Interviewer: The target is a transcriptional regulator from Bacillaceae, possibly a single domain of it: MIAKVNYGLSKPTFKHIEAEIYKYKNTVEEIKKLRYNIIQSTPDENVGGGRSGIISNPTEMLATRLDTHKQLEYLEDIVYAIETVYNISPLHFRKLIKLRYWEHPDLNWDDLALEMHCSKKTAQRWRDKIVYNIAEHLGWR

The starting binder is a nanobody: QVQLQESGGGLVQPGGSLRLSCAASGTFVRLTNMGWYRQAPGKERELVASIARNGGTAYAESVEGRFTISRDNVKNTLYLQMNSLKPEDTAMYYCRDFLTLSWGQGTQVTVSS

Predicted complex (target, then binder):
Amino acid sequence: MIAKVNYGLSKPTFKHIEAEIYKYKNTVEEIKKLRYNIIQSTPDENVGGGRSGIISNPTEMLATRLDTHKQLEYLEDIVYAIETVYNISPLHFRKLIKLRYWEHPDLNWDDLALEMHCSKKTAQRWRDKIVYNIAEHLGWR
Amino acid sequence: QVQLQESGGGLVQPGGSLRLSCAASGTFVRLTNMGWYRQAPGKERELVASIARNGGTAYAESVEGRFTISRDNVKNTLYLQMNSLKPEDTAMYYCRDFLTLSWGQGTQVTVSS
């Protein structure tokens, strides 16, 4: 159950952030794939006859396309928020993220709390804080 | 294609200050999430400070209150202002761009009496 009063997050937002943490590695791969597709689709100097002038800056044109690509921005913001929270968090938060979302997502809360050497209630409070911290970096409510 | 060049490191006494710079090309610092990481000998690389696309910042607990991340959109440069430096801050410091997941070459900071 989402503790809605904890940090004021709506239940849909809480669930959405958890889903993004679960698929963090997939999101990193999606960024790589999307960047590759953008780079491959960027016209080079010899594509089309509509070029004007002899000075073309393909590097700056590619940088502009990548930097303003809306889907890439969305995915990159998610990776940034998760990675930042993970890296600035205490060791027990980092262990919880790894166990619950990345390494052993099939553990129930009782087994996870045993592995974390804490109560189930405490582990769930730590999870709520982690989700809130990520929400703060994303500006999601 | 993305190039990140760190500078501003050096030798400094405890309590001193340094400002690190990360000049970027192939990306725009105003349009991307960026961060500073550091790696001391024999340790893992760790996040020091980050700045979001929207300007929000985050700091490792060990540097909060002493370090400030910022950027200059005209110079396309990311900065790390480091005050009240301690020997524990001795490390190679790296700039990172989260859009391309790229790293710079690093600049050495040594804090020693």

Where do they meet?

Designer: On a helical surface. Binder N33 and R53 engage the target's acidic E76 and D77, binder S50, A52 and F98 gather around target Y80, and binder R96 forms a salt bridge with target E83. Numbering is sequential along each chain, with no antibody scheme. All structures and outcomes here are computed predictions, not measurements. Each variant is compared with the parent sequence, the best design so far.

Interviewer: Does F98M, in CDR3, disrupt the binder's association with the target?

Designer: Yes, predicted association suffers, so the parent sequence stays. The phenylalanine lies against target E76, Y80 and E83, while methionine keeps only Y80. In this setting, the broad ring seems to cover more of the helix.

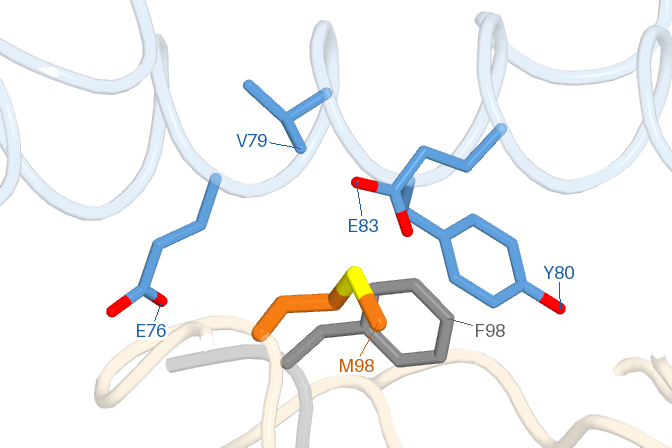
F98M beside target E76, V79, Y80 and E83, with the old side chain gray, the new one orange and target residues blue. Dashes in these pictures mark polar contacts in a single prediction; only those that persist from model to model count as bonds in the text.

Interviewer: Does A52K, in CDR2, strengthen the binder's hold?

Designer: No, predicted binding gets weaker, and alanine stays. Lysine gains a salt bridge to target D77 but loses the backbone hydrogen bond to Y80. The pose shifts, and although CDR1 finds new contacts, binder N33 and R53 both lose target D77. The new charge pair may displace more than it adds.

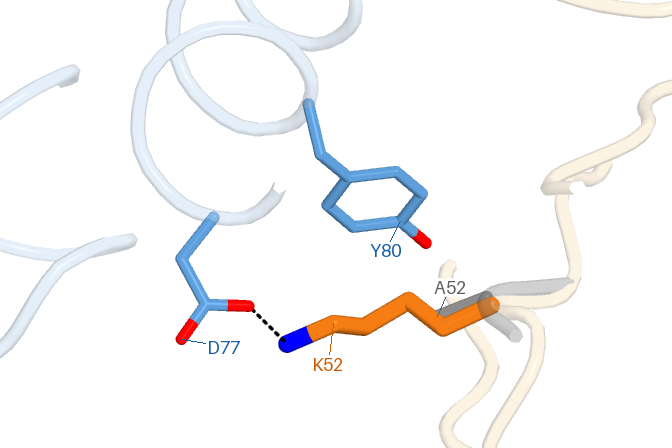
A52K beside target D77 and Y80, with the old binder laid onto the new pose.

Interviewer: Would the T32Y variant bind better or worse than the parent sequence?

Designer: Neither; it is predicted to be about the same and is not kept. Both side chains at this CDR1 position only graze target E76, so the larger ring apparently adds little.

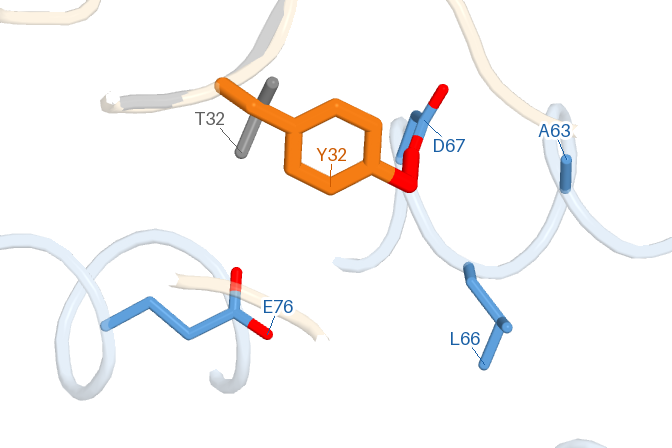
T32Y with target A63, L66, D67 and E76.

Interviewer: Does Y59F, in CDR2, disrupt association?

Designer: No, modelled association is essentially unaffected, and the parent sequence stands. With or without its hydroxyl, the ring just brushes target I88. Binder F28 gains contact with target T64, and binder L99 a backbone hydrogen bond to target E76, without evident benefit.

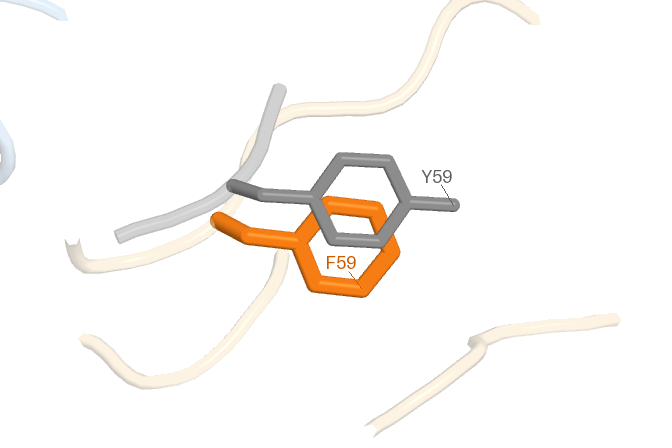
Y59F, with no target residue close enough to be drawn.

Interviewer: Does R53K, also in CDR2, strengthen binding?

Designer: No, binding is predicted to weaken, so arginine stays. It rests on target E73 and forms salt bridges with E76 and D77, whereas the lysine variant cannot be placed reliably. Charge alone seems insufficient: arginine's wide guanidinium group may span neighbouring carboxylates better than lysine's single amine.

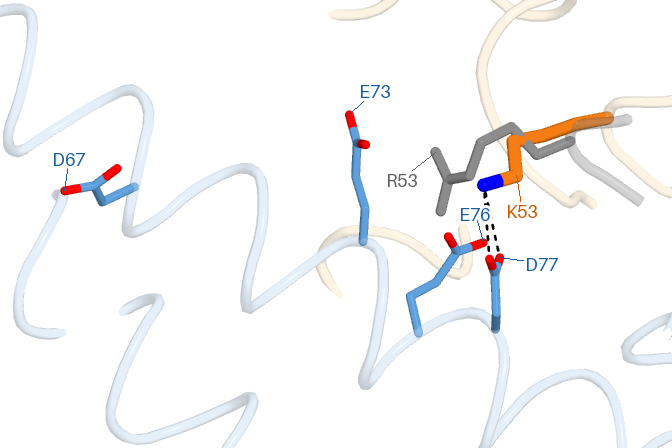
R53K with target D67, E73, E76 and D77.

Interviewer: Would L31E, in CDR1, bind better or worse than the parent sequence?

Designer: Worse, by prediction, and it is dropped. Neither leucine nor glutamate touches the target consistently, so the contacts don't explain this. Repulsion from the acidic site is one possibility.

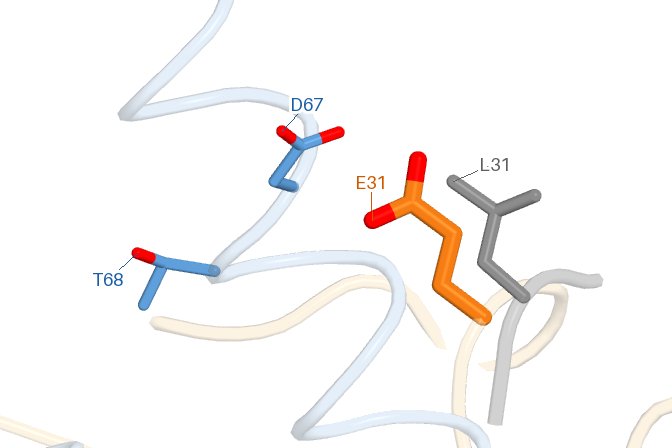
L31E with target D67 and T68.

Interviewer: Does T32Q disrupt association?

Designer: No, computed association is about the same, and threonine stays. Glutamine likewise only skims target E76, while binder R53 trades its salt bridge with target E76 for one with E73. Binder position 32 looks tolerant.

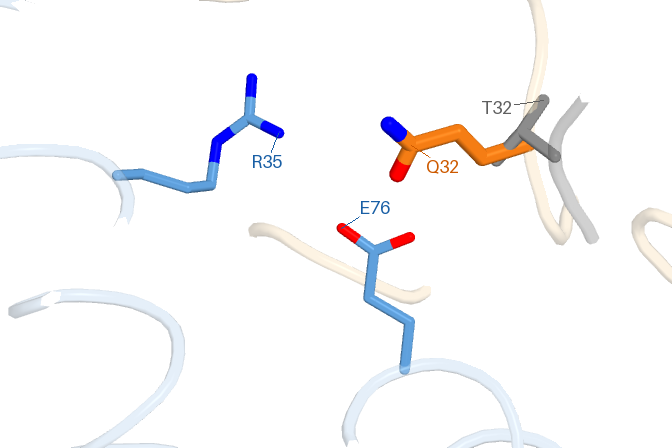
T32Q with target R35 and E76.

Interviewer: Does L31P strengthen the hold on the target?

Designer: No, predicted binding stays roughly where it was, so leucine remains. Proline makes no lasting contact either. Elsewhere, binder F28 reaches target I38, and binder R30 and R53 pair with target E73, the latter giving up E76. These rearrangements appear to bring no net gain.

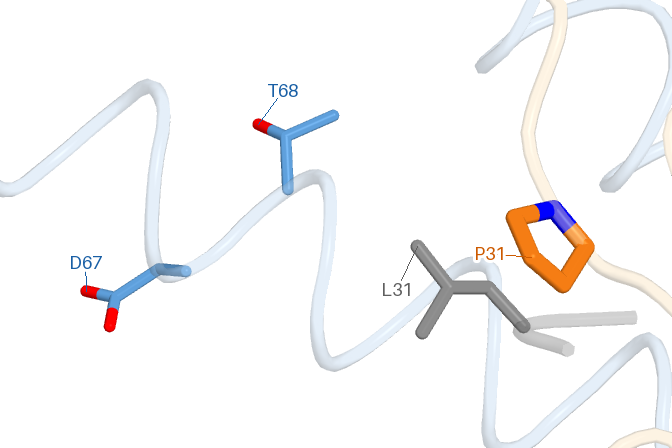
L31P with target D67 and T68.

Interviewer: Would N33Y, in CDR1, bind better or worse than the parent sequence?

Designer: Far worse, the prediction says, and it is discarded. Asparagine hydrogen-bonds to target E76 and D77, adds a backbone hydrogen bond to E76, and nestles against E76 and Y80. With tyrosine, no dependable binding arrangement emerges. The ring is probably too bulky for this close polar network.

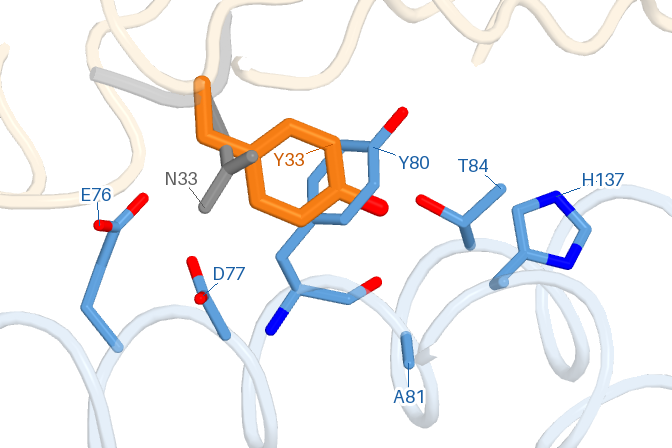
N33Y laid onto the earlier design's pose, with target E76, D77, Y80, A81, T84 and H137.

Interviewer: Does N33W disrupt association?

Designer: Yes, predicted association is severely disrupted, so asparagine stays. The binder's placement again becomes uncertain. Tryptophan can donate a hydrogen bond, but like tyrosine it presumably cannot reproduce asparagine's compact fit against target E76 and D77.

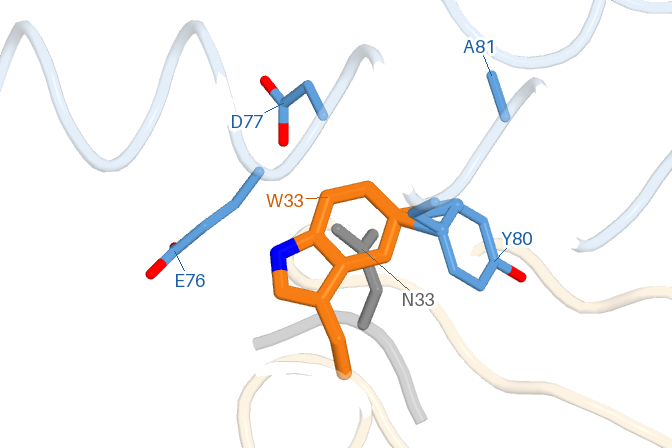
N33W with target E76, D77, Y80 and A81.

Interviewer: Does L101F, in CDR3, strengthen the binder's hold?

Designer: Yes, it strengthens predicted binding, and this variant becomes the parent sequence. Leucine scarcely reaches target V28, whereas phenylalanine settles against V28, I31, K32 and V79. Those aliphatic side chains, including the lysine's hydrocarbon stem, offer a nonpolar patch that the larger ring likely buries more fully.

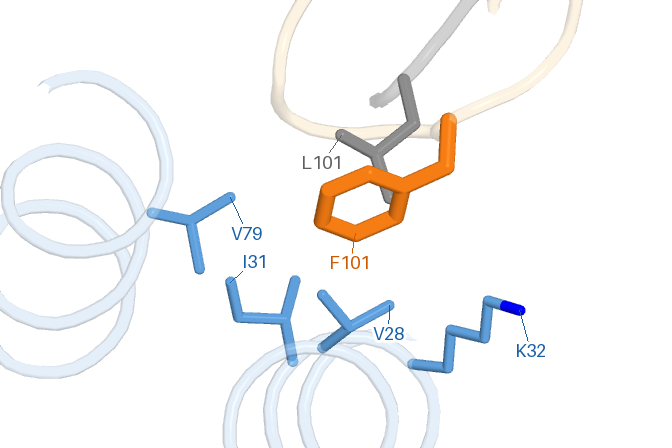
L101F with target V28, I31, K32 and V79.

Interviewer: Would R53T bind better or worse than this parent sequence?

Designer: Far worse in the prediction, so arginine is retained. Here it packs against target E73, hydrogen-bonds to that residue's backbone and pairs with E76 and D77. The threonine variant has no trustworthy pose. Short and uncharged, threonine cannot form those salt bridges, and together with lysine it suggests that both charge and shape matter.

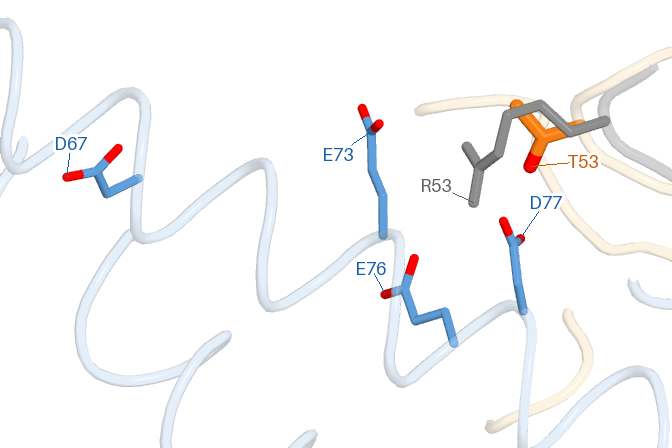
R53T with target D67, E73, E76 and D77.

Interviewer: Does G26L, in CDR1, disrupt association?

Designer: No, association is expected to be much the same, and glycine stays. It makes only glancing contact with target T59 and A63, and leucine finds no steady partner, so there seems little to lose here.

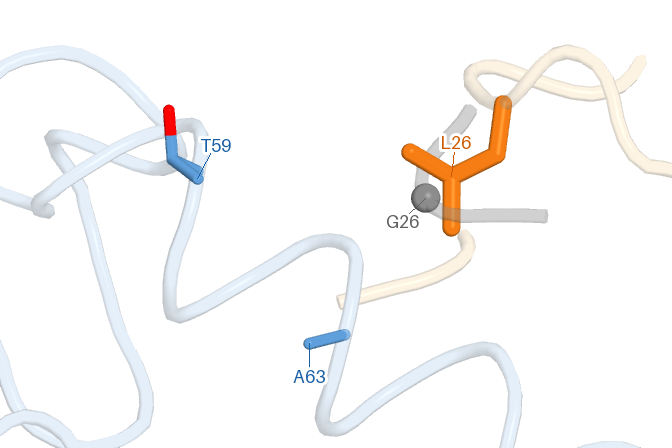
G26L with target T59 and A63.

Interviewer: Does F28S, in the same loop, strengthen binding?

Designer: No, modelled binding hardly moves, and the mutation is not carried forward. Phenylalanine lies on target E60, A63 and T64, with a backbone hydrogen bond to D67, and serine holds none of these. That suggests these contacts contribute little, however substantial they look.

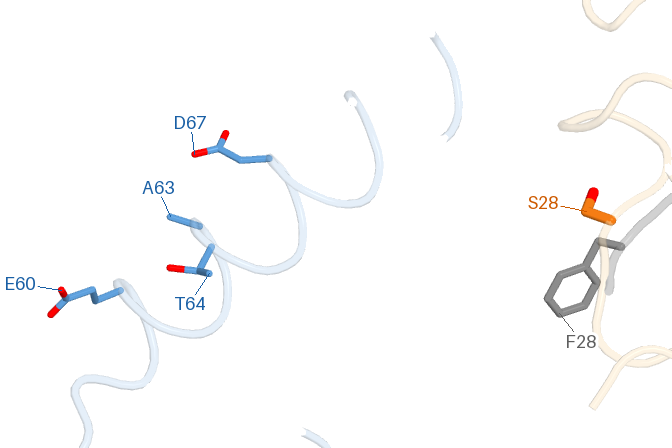
F28S with target E60, A63, T64 and D67.

Interviewer: Would L99S, in CDR3, bind better or worse than the parent sequence?

Designer: Better, by prediction, so it joins L101F in the parent sequence. Leucine presses against target L72 and E76, while serine hydrogen-bonds to E76. A small hydroxyl probably suits that carboxylate better than a hydrocarbon, which shields the charge from water without offering it a partner.

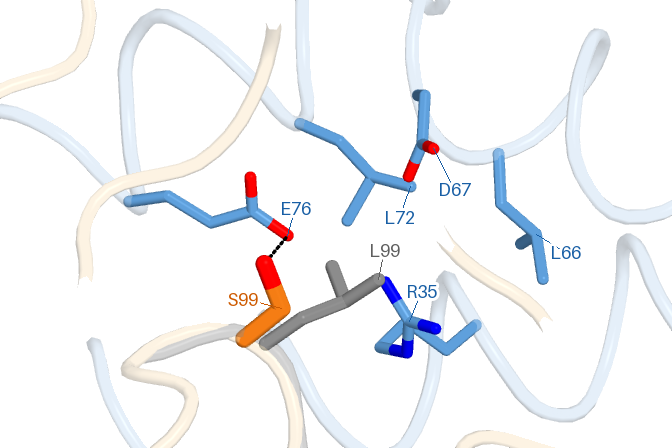
L99S with target R35, L66, D67, L72 and E76.

Interviewer: Does F98M disrupt association in the L99S+L101F background?

Designer: No, predicted association is promoted, and the mutation is kept. Both side chains pack against target Y80 and E83, and binder I51 loses a backbone hydrogen bond to target Y80, so the contacts don't explain the gain. Unlike in the starting binder, phenylalanine here has no packing with target E76 to forfeit, which may remove the earlier penalty. A mutation's effect can reverse once its neighbours change.

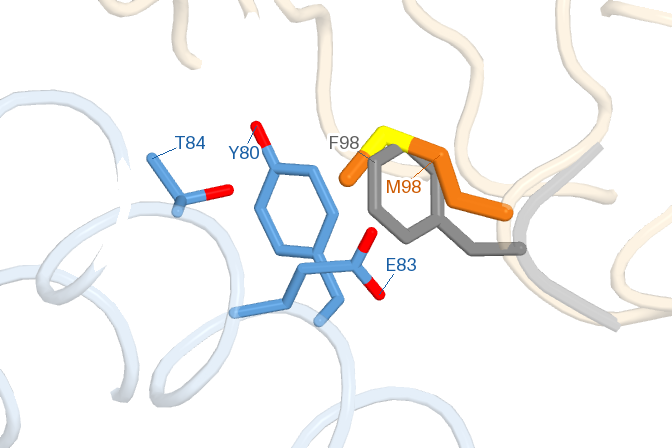
F98M with target Y80, E83 and T84.

Interviewer: Which design comes out best overall?

Designer: F98M+L99S+L101F, which is predicted to be far better than the start and has a confidently modelled interface. Its sequence is: QVQLQESGGGLVQPGGSLRLSCAASGTFVRLTNMGWYRQAPGKERELVASIARNGGTAYAESVEGRFTISRDNVKNTLYLQMNSLKPEDTAMYYCRDMSTFSWGQGTQVTVSS

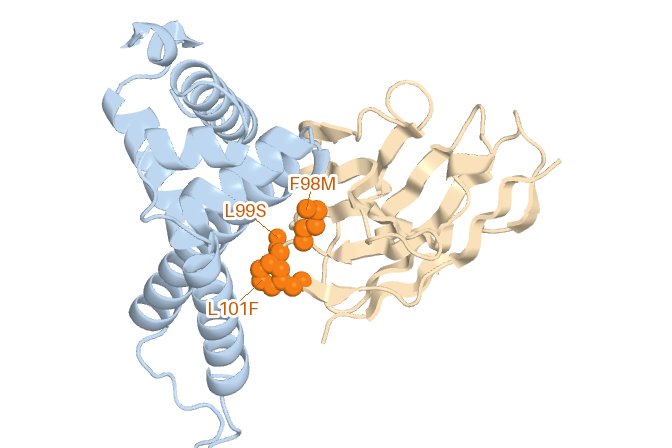
The whole final complex, with the target pale blue, the binder pale orange and side chains that differ from the start as orange spheres.

Interviewer: What does this target want from a binder?

Designer: The predictions favor well-fitted polar partners for target E76 and D77: a compact asparagine at binder position 33, arginine at 53 and serine at 99. They also favor phenylalanine at binder 101, covering target V28, I31, K32 and V79. Binder 98 packs against target Y80 and E83, with phenylalanine preferred in the starting loop and methionine once L99S+L101F is present.

Other modelled contacts surround these. Binder S50 and A52 hold target Y80, binder Y37 and R96 engage target E83, binder L47 covers target T84, N87 and I88, and binder T100 rests on target R35. Of those binder positions only 52 is varied, so the others' preferences remain open.

On the binder, the predictions argue against large aromatics at 33, lysine or threonine at 53, lysine at 52 and glutamate at 31. The mutations at 26, 28, 32 and 59 make little difference. The favored approach is to preserve the polar core and fit CDR3 to the surface beside it.